Side-chain substitutions in a minibinder against ureidoglycolate lyase

The starting design is a helical minibinder of 90 residues that rests its first two helices, and the loop between them, against strands and loops of ureidoglycolate lyase. All structures and binding outcomes here are computed, not measured.

Target sequence: MQTLTATPLTPEAFAPFGDVLDVAGAPDKLINQGLCGRFHDRARLDFGAGGRAGISVFDAQPRALPYLLEMVERHPDGSQAFIPMHEHPFLVIVAEDLGTQPGTPRAFITNGAQALNFHRNIWHGVLTPLASPGRFAVIDRIGSTPNLQEYWFDTPWKVQGPR

Starting design: QRNFTYREVRDFLARRVRHAREALDRVLSDPEIAGQAPAYARDNLDSLAGFAARNPSLSDESRALIRRVRRSMRREAEEAIRDARERFAR

A model of the two together, with the target as the first chain:
């Protein structure tokens, strides 16, 4: 069993895989007479040919750390955004694409105030909240293609929290 | 994307059962994770149901095989968890 350690999610570390949505730093613009900060266009959404945007609600069962990572998935036909409907951290696992399979995975943990968007075709672990409720608004492709590829590791990864 | 033959489904299920069995054994052997064994067992069953749902063109025979394999996996997982709990109770 292989081990990896989750580190705090940051936009910089996540940039090869997707976008982090939060209210860190100054907004790009103040609107509504200064009562609202706009953090503009922070997620690149992509629904592909023949697809449209959909919004779904995922009600996910939580897991605890250490977490056994058995597989990752990817969506070849669109991006997938996860917006927590809660303030709990969740575990985020990604891997670079080596062509037909993932490379060594990386793990991040969110801070309770972050959402994210996986770019199209990025290997990622399934939705893994670390407490209940585990509800998320999800923005992804509605279309006629299967839009899912899975990879099961021969040897799973033990994902540990920050030390 | 493509239609899966019965043989392809059978071979896929055999690999998934092997991975699920090995993963559950690792979970039950690691005291830091062992308490989560029911959740991992459920995930492995749900992934097969998800495969069937995402592939509406699967034949009736393939769907029946998936259902039989899921029932067998459920029984095996419940037995393994029960046996591990008895060992800890000693």
């Amino acid at each position: 069993m292989q081990t990896l350690t989750a580190t705090p999610l940051t936009p910089e570390a996540f940039a090869p895989f997707g976008d982090v949505l939060d209210v860190a730093g100054a907004p790009d613009k103040l609107i509504n007479q200064g009562l609202c900060g706009r953090f503009h266009d922070r997620a690149r959404l992509d629904f592909g040919a023949g697809g449209r945007a959909g919004i779904s609600v995922f009600d996910a069962q939580p897991r605890a750390l250490p977490y056994l990572l058995e597989m990752v998935e990817r969506h070849p036909d669109g991006s997938q955004a996860f917006i927590p409907m809660h303030e709990h951290p969740f575990l985020v696992i990604v891997a670079e694409d080596l062509g037909t399979q993932p490379g060594t995975p990386r793990a991040f943990i969110t801070n309770g105030a972050q959402a994210l968007n996986f770019h199209r075709n990025i290997w990622h672990g399934v939705l893994t909240p670390l407490a209940s409720p585990g509800r998320f608004a999800v923005i992804d492709r509605i279309g006629s293609t299967p839009n899912l590829q899975e990879y099961w590791f021969d040897t799973p990864w033990k994902v540990q929290g920050p030390r | 994307q493509r239609n899966f033959t019965y043989r392809e489904v059978r071979d896929f299920l055999a690999r998934r059962v092997r991975h699920a069995r090995e993963a559950l054994d690792r979970v039950l052997s690691d005291p830091e994770i062992a308490g989560q064994a029911p959740a991992y067992a459920r995930d492995n069953l749900d992934s097969l149901a998800g495969f069937a749902a995402r592939n509406p063109s699967l034949s009736d025979e393939s769907r029946a095989l998936i259902r039989r394999v899921r029932r067998s996996m459920r029984r095996e997982a419940e037995e393994a968890i029960r046996d591990a709990r008895e060992r800890f109770a000693r």

In the binder's first helix, R16 lies against target W152 and V27 against target L68. The binder's loop pairs D30 and E32 with target K158. In its second helix, Y40 covers target Y67 and L68, and N44 hydrogen-bonds to target E70. Below, residues belong to the binder unless marked as the target's.

What do A23Q, N44F and R75E together do to predicted binding?

Result: It becomes much weaker, and the mutant has no reliable placement. A23 and N44 both meet target E70 in the starting design, while R75 makes no lasting contact. Phenylalanine cannot supply the hydrogen bond of N44, and glutamine may crowd the space around A23.

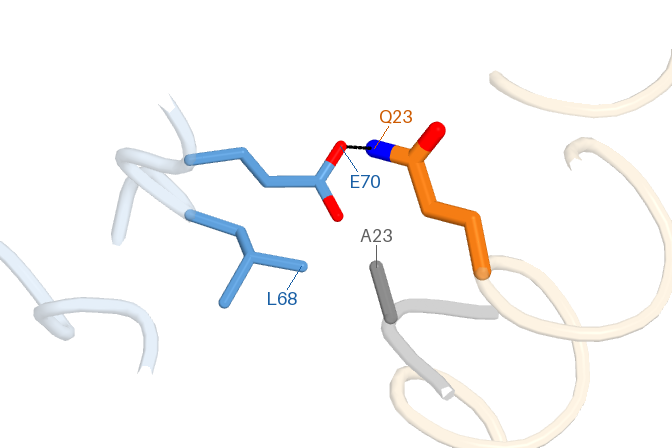
A23Q is shown beside target L68 and E70, with the old side chain gray, the new one orange and target residues blue. The close-ups each come from a single predicted structure, whose polar contacts are dashed; the text goes by what most predictions agree on, which may be fewer bonds.

Do D30W, A39D and Y40L give the target a stronger predicted partner than the starting design?

Result: No, a far weaker one is predicted, with no settled position. D30W removes a salt bridge to target K158, and Y40L removes the ring lying on target Y67 and L68. Either loss may outweigh any attraction between the new D39 and target R63, which A39 touches.

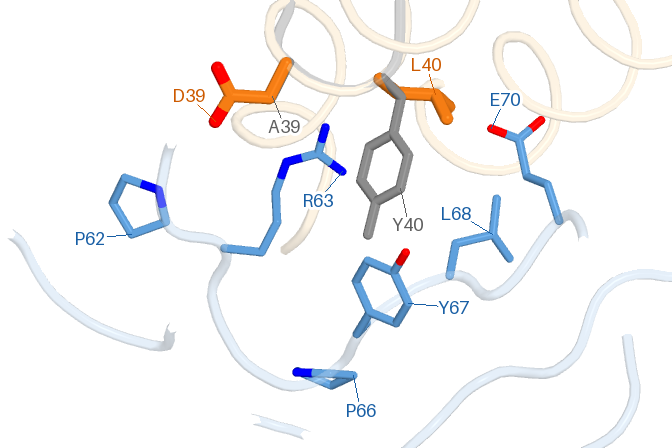
Y40L and A39D are overlaid on the earlier pose, near target R63, Y67 and L68.

How do A14Q, N44Q and F88R affect modelled binding strength?

Result: Modelled strength increases, and this mutant becomes the best design so far. Q44 keeps the hydrogen bond to target E70 and also reaches target W152. Positions 14 and 88 have no lasting contact before or after. The binder shifts, bringing H19 onto target D154 and Y40 onto target E70. The added packing may help, but no substitution can be credited alone.

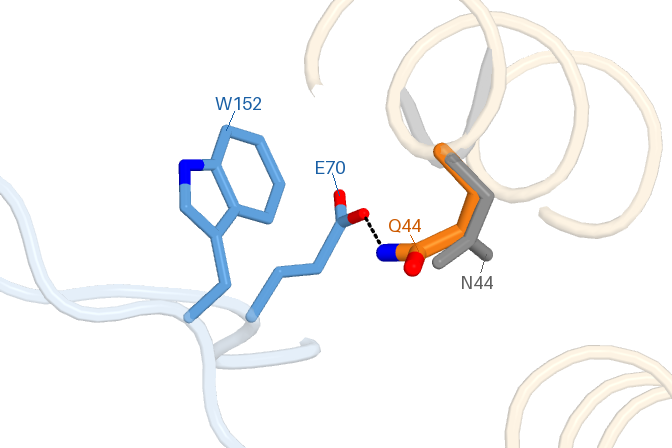
N44Q is shown in the new pose with target E70 and W152.

Where does a mutant carrying E32Y and Q36V land relative to the best design so far?

Result: Far below it in predicted binding, without a dependable docking position. Tyrosine lacks the charge that pairs E32 with target K158, and the valine side chain cannot replace the hydrogen bond from Q36 to the backbone of target P66. This patch appears to need polar partners.

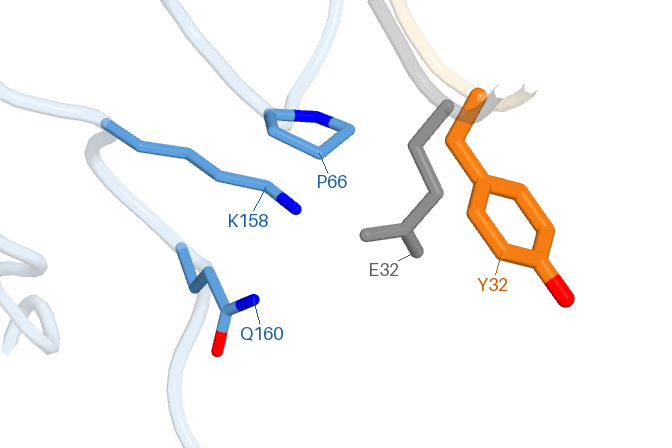
E32Y is overlaid on the earlier pose, near target P66 and K158.

Going by the predictions, would you regret ordering R15Q with R16W?

Result: Probably, since computed binding gets much worse. R16 rests on target W152, whereas W16 finds no lasting partner, and position 15 has none either way. The binder shifts and H19 leaves target D154. A flexible arginine may settle against the target's ring more easily than a rigid tryptophan.

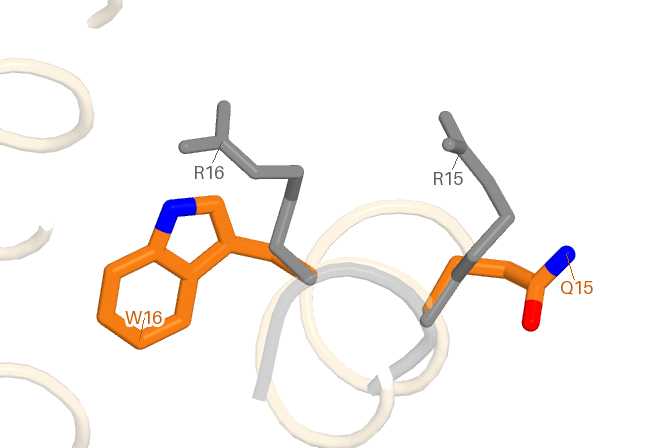
R16W and R15Q are shown in the new pose, with no target residue near enough to draw.

What consequence do D43H and S47Y have for predicted binding?

Result: It becomes weaker. H43 hydrogen-bonds to target R63, replacing an aspartate that touches target W152 and sits by the like charge of target E70. Y47 keeps the serine's contact with target W152 and adds a hydrogen bond to target E150. These gains do not explain the decline. The cost may lie in a shift that separates H19 from target D154 and Y40 from target E70 and P156.

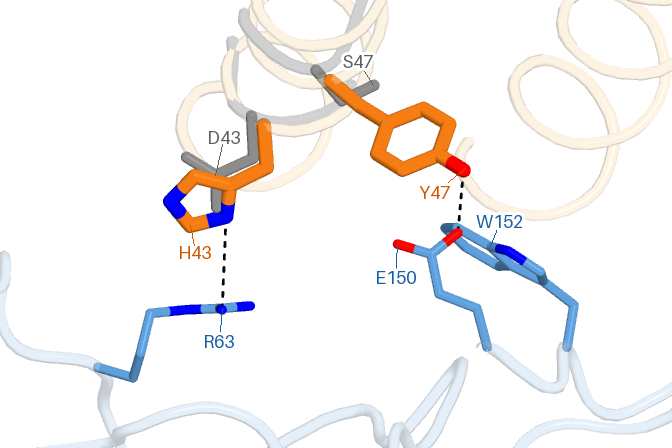
D43H and S47Y are shown in the new pose with target R63, E150 and W152.

Would Y40R with S47K make a stronger modelled partner than the best design so far?

Result: No, the modelled partner is much weaker and cannot be placed with confidence. Y40 lies against target L68, E70 and P156, and S47 against target W152. Long, positively charged side chains probably suit these largely nonpolar contacts poorly, despite the nearby acid.

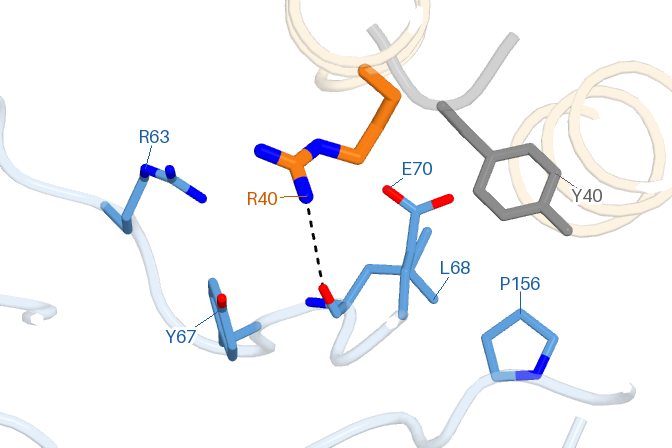
Y40R is shown among target Y67, L68, E70 and P156.

What is the impact of D30E and E32A on expected binding strength?

Result: Expected strength falls sharply, and no clear bound arrangement emerges. Both original acids pair with target K158. Alanine removes one charge and trims the side chain touching target P66, while glutamate keeps the other charge on a longer arm. That remaining acid is apparently not enough.

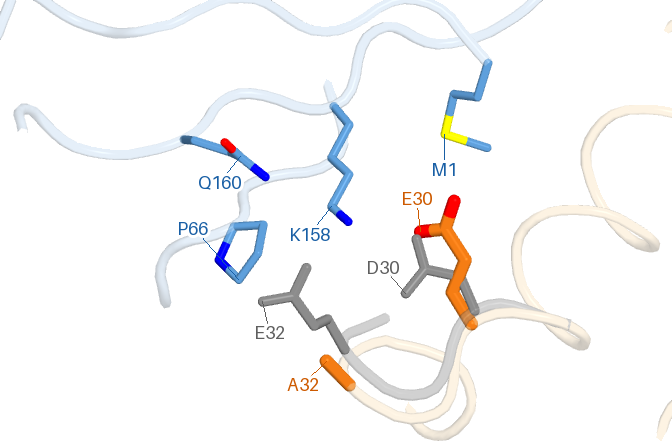
E32A and D30E are overlaid on the earlier pose, near target P66 and K158.

Where do D30T and E32L place the binder against the best design so far?

Result: Far below it in the predictions, with its position uncertain. Leucine offers bulk that could meet target P66, but neither new side chain can form a salt bridge with target K158. This suggests that the loop needs charge as well as shape.

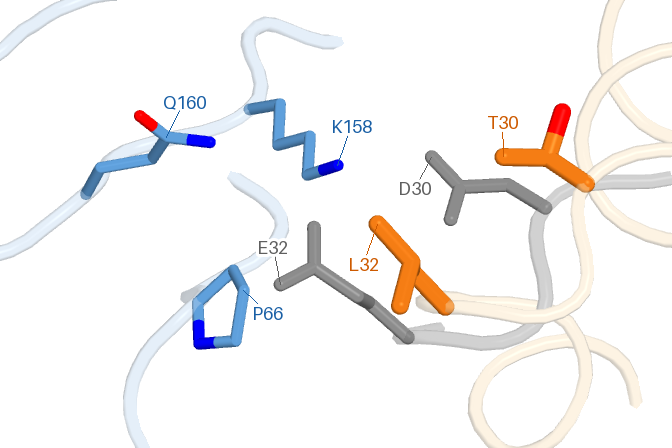
E32L and D30T are overlaid on the earlier pose, near target P66 and K158.

Is a mutant with A23F, Y40R and D43K an order you would expect to regret?

Result: Probably, as predicted binding is far poorer and no convincing complex forms. A23 fits against target P156, where phenylalanine may be too large. Lysine at 43 could relieve repulsion from target E70, but it and R40 bring positive charge near target R63, and the tyrosine ring is lost again. These possible causes cannot be separated.

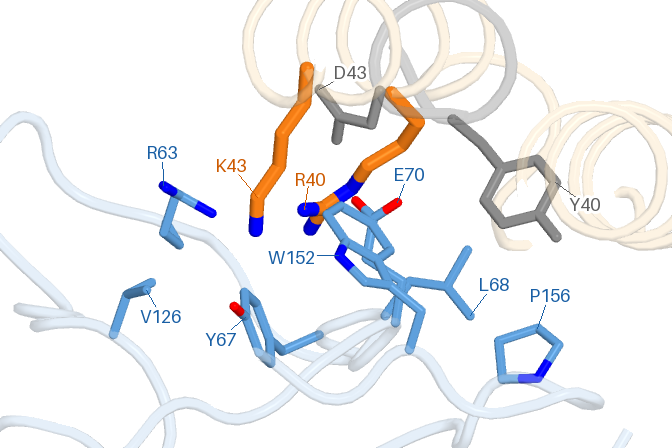
Y40R and D43K are shown with target R63, L68, E70 and W152.

What happens to computed binding with H19Y, Q36M and S47F?

Result: It becomes much weaker, and the binder docks differently. Position 19 leaves target D154 for a patch including target P76, D77 and P146. Position 36 moves from target P66 to target G50, and position 47 from target W152 to target R120 and N121. Losing the Q36 hydrogen bond or adding bulky rings may disfavor the original fit.

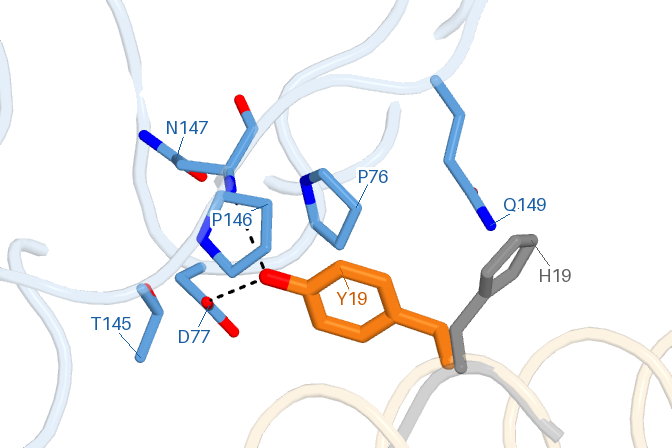
H19Y is shown in the new pose with target P76, D77, P146 and N147.

Is the target predicted to gain a stronger partner from A23T, R26Q and V27F?

Result: No, a far weaker one is predicted, with no trustworthy placement. In the best design so far, A23 touches target P156, R26 meets target M1 and hydrogen-bonds to target T155, and V27 touches target L68. Enlarging the small residues while shortening the arginine plausibly spoils the seating of this helix.

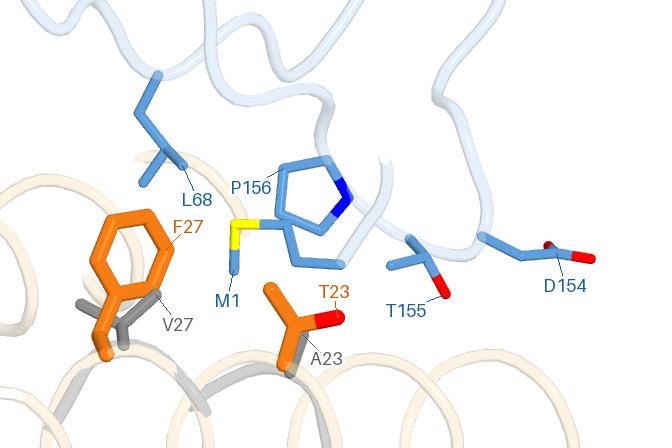
V27F and A23T are overlaid on the earlier pose, near target M1, L68 and P156.

How does modelled binding strength respond to Q1V and H19L?

Result: It increases, and both substitutions carry forward. Position 1 has no lasting contact either way, while L19 lies against target D154 as histidine does. R15 gains a hydrogen bond to the backbone of target W152, R26 reaches target P156, and Y40 trades target E70 and P156 for target Y67. Leucine may help the first helix settle, although its effect is not isolated.

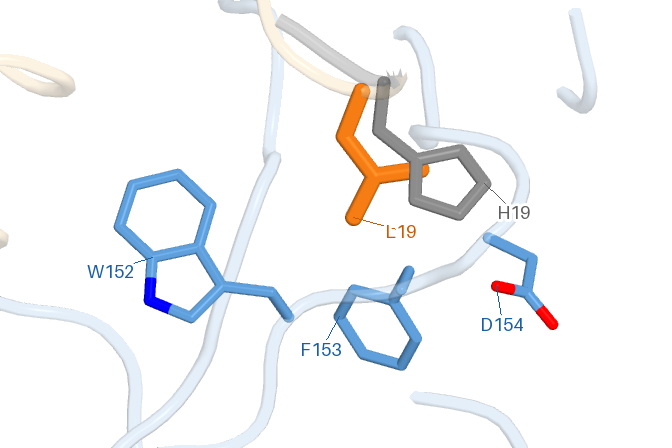
H19L is shown in the new pose with target W152, F153 and D154.

Where does E22Q with Q44N land relative to the best design so far?

Result: Above it in predicted binding, so both substitutions are kept. The restored asparagine hydrogen-bonds to target E70 and touches target W152, just as glutamine does. Position 22 only grazes target D154 before and after, so the contacts do not explain the gain. Removing a negative charge near that aspartate is one possible reason.

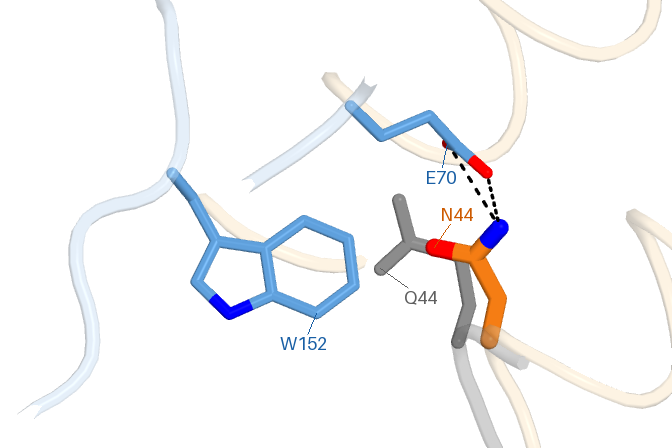
Q44N is shown beside target E70 and W152.

Would the predictions give you cause to regret ordering R16F, L19Y and I33V?

Result: Probably, because expected binding is much worse and the bound position is unresolved. The substitutions alter the contacts of R16 with target W152, L19 with target D154 and I33 with target P66. The rings may crowd the first helix, while the shorter valine may loosen the loop's fit.

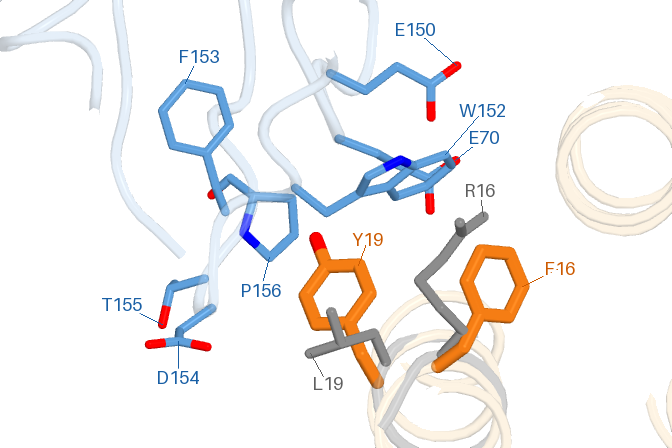
L19Y and R16F are overlaid on the earlier pose, near target E150, W152 and D154.

The best design overall is the mutant made with E22Q and Q44N. It differs from the start by Q1V, A14Q, H19L, E22Q and F88R, and is predicted to bind far better, with a confidently modelled interface.

Its sequence: VRNFTYREVRDFLQRRVRLARQALDRVLSDPEIAGQAPAYARDNLDSLAGFAARNPSLSDESRALIRRVRRSMRREAEEAIRDARERRAR

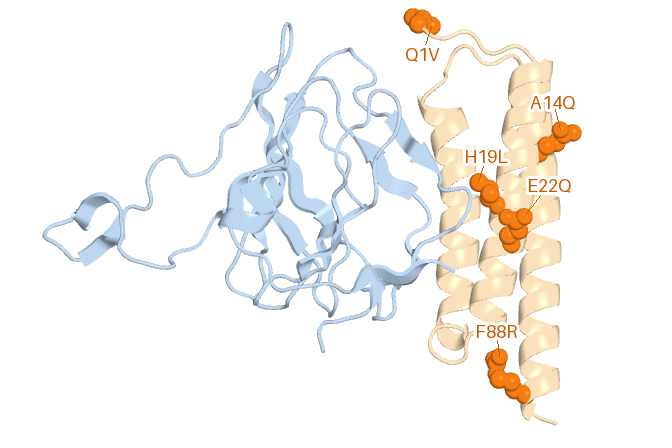
The whole final complex shows the target in pale blue, the binder in pale orange and the side chains that differ from the start as orange spheres.

Against this target, the predictions favor acids at binder positions 30 and 32 for target K158, with isoleucine at 33 and glutamine at 36 to meet target P66. On the second helix they favor tyrosine at 40 against target Y67 and L68, aspartate at 43 by target R63, an amide at 44 for target E70 and a small serine at 47 beside target W152. R54 pairs with target E150, though it is never varied.

On the first helix, they favor arginines at 15 and 16 along target W152 to D154, leucine at 19, arginine at 26 by target M1 and P156, and small side chains at 23 and 27. Since every mutant combines substitutions, these preferences are inferences. The patterns to avoid are stripping charge from the loop, replacing Y40 with leucine or arginine, and adding large aromatic side chains to the contact face, each of which appears only in mutants predicted to bind less well.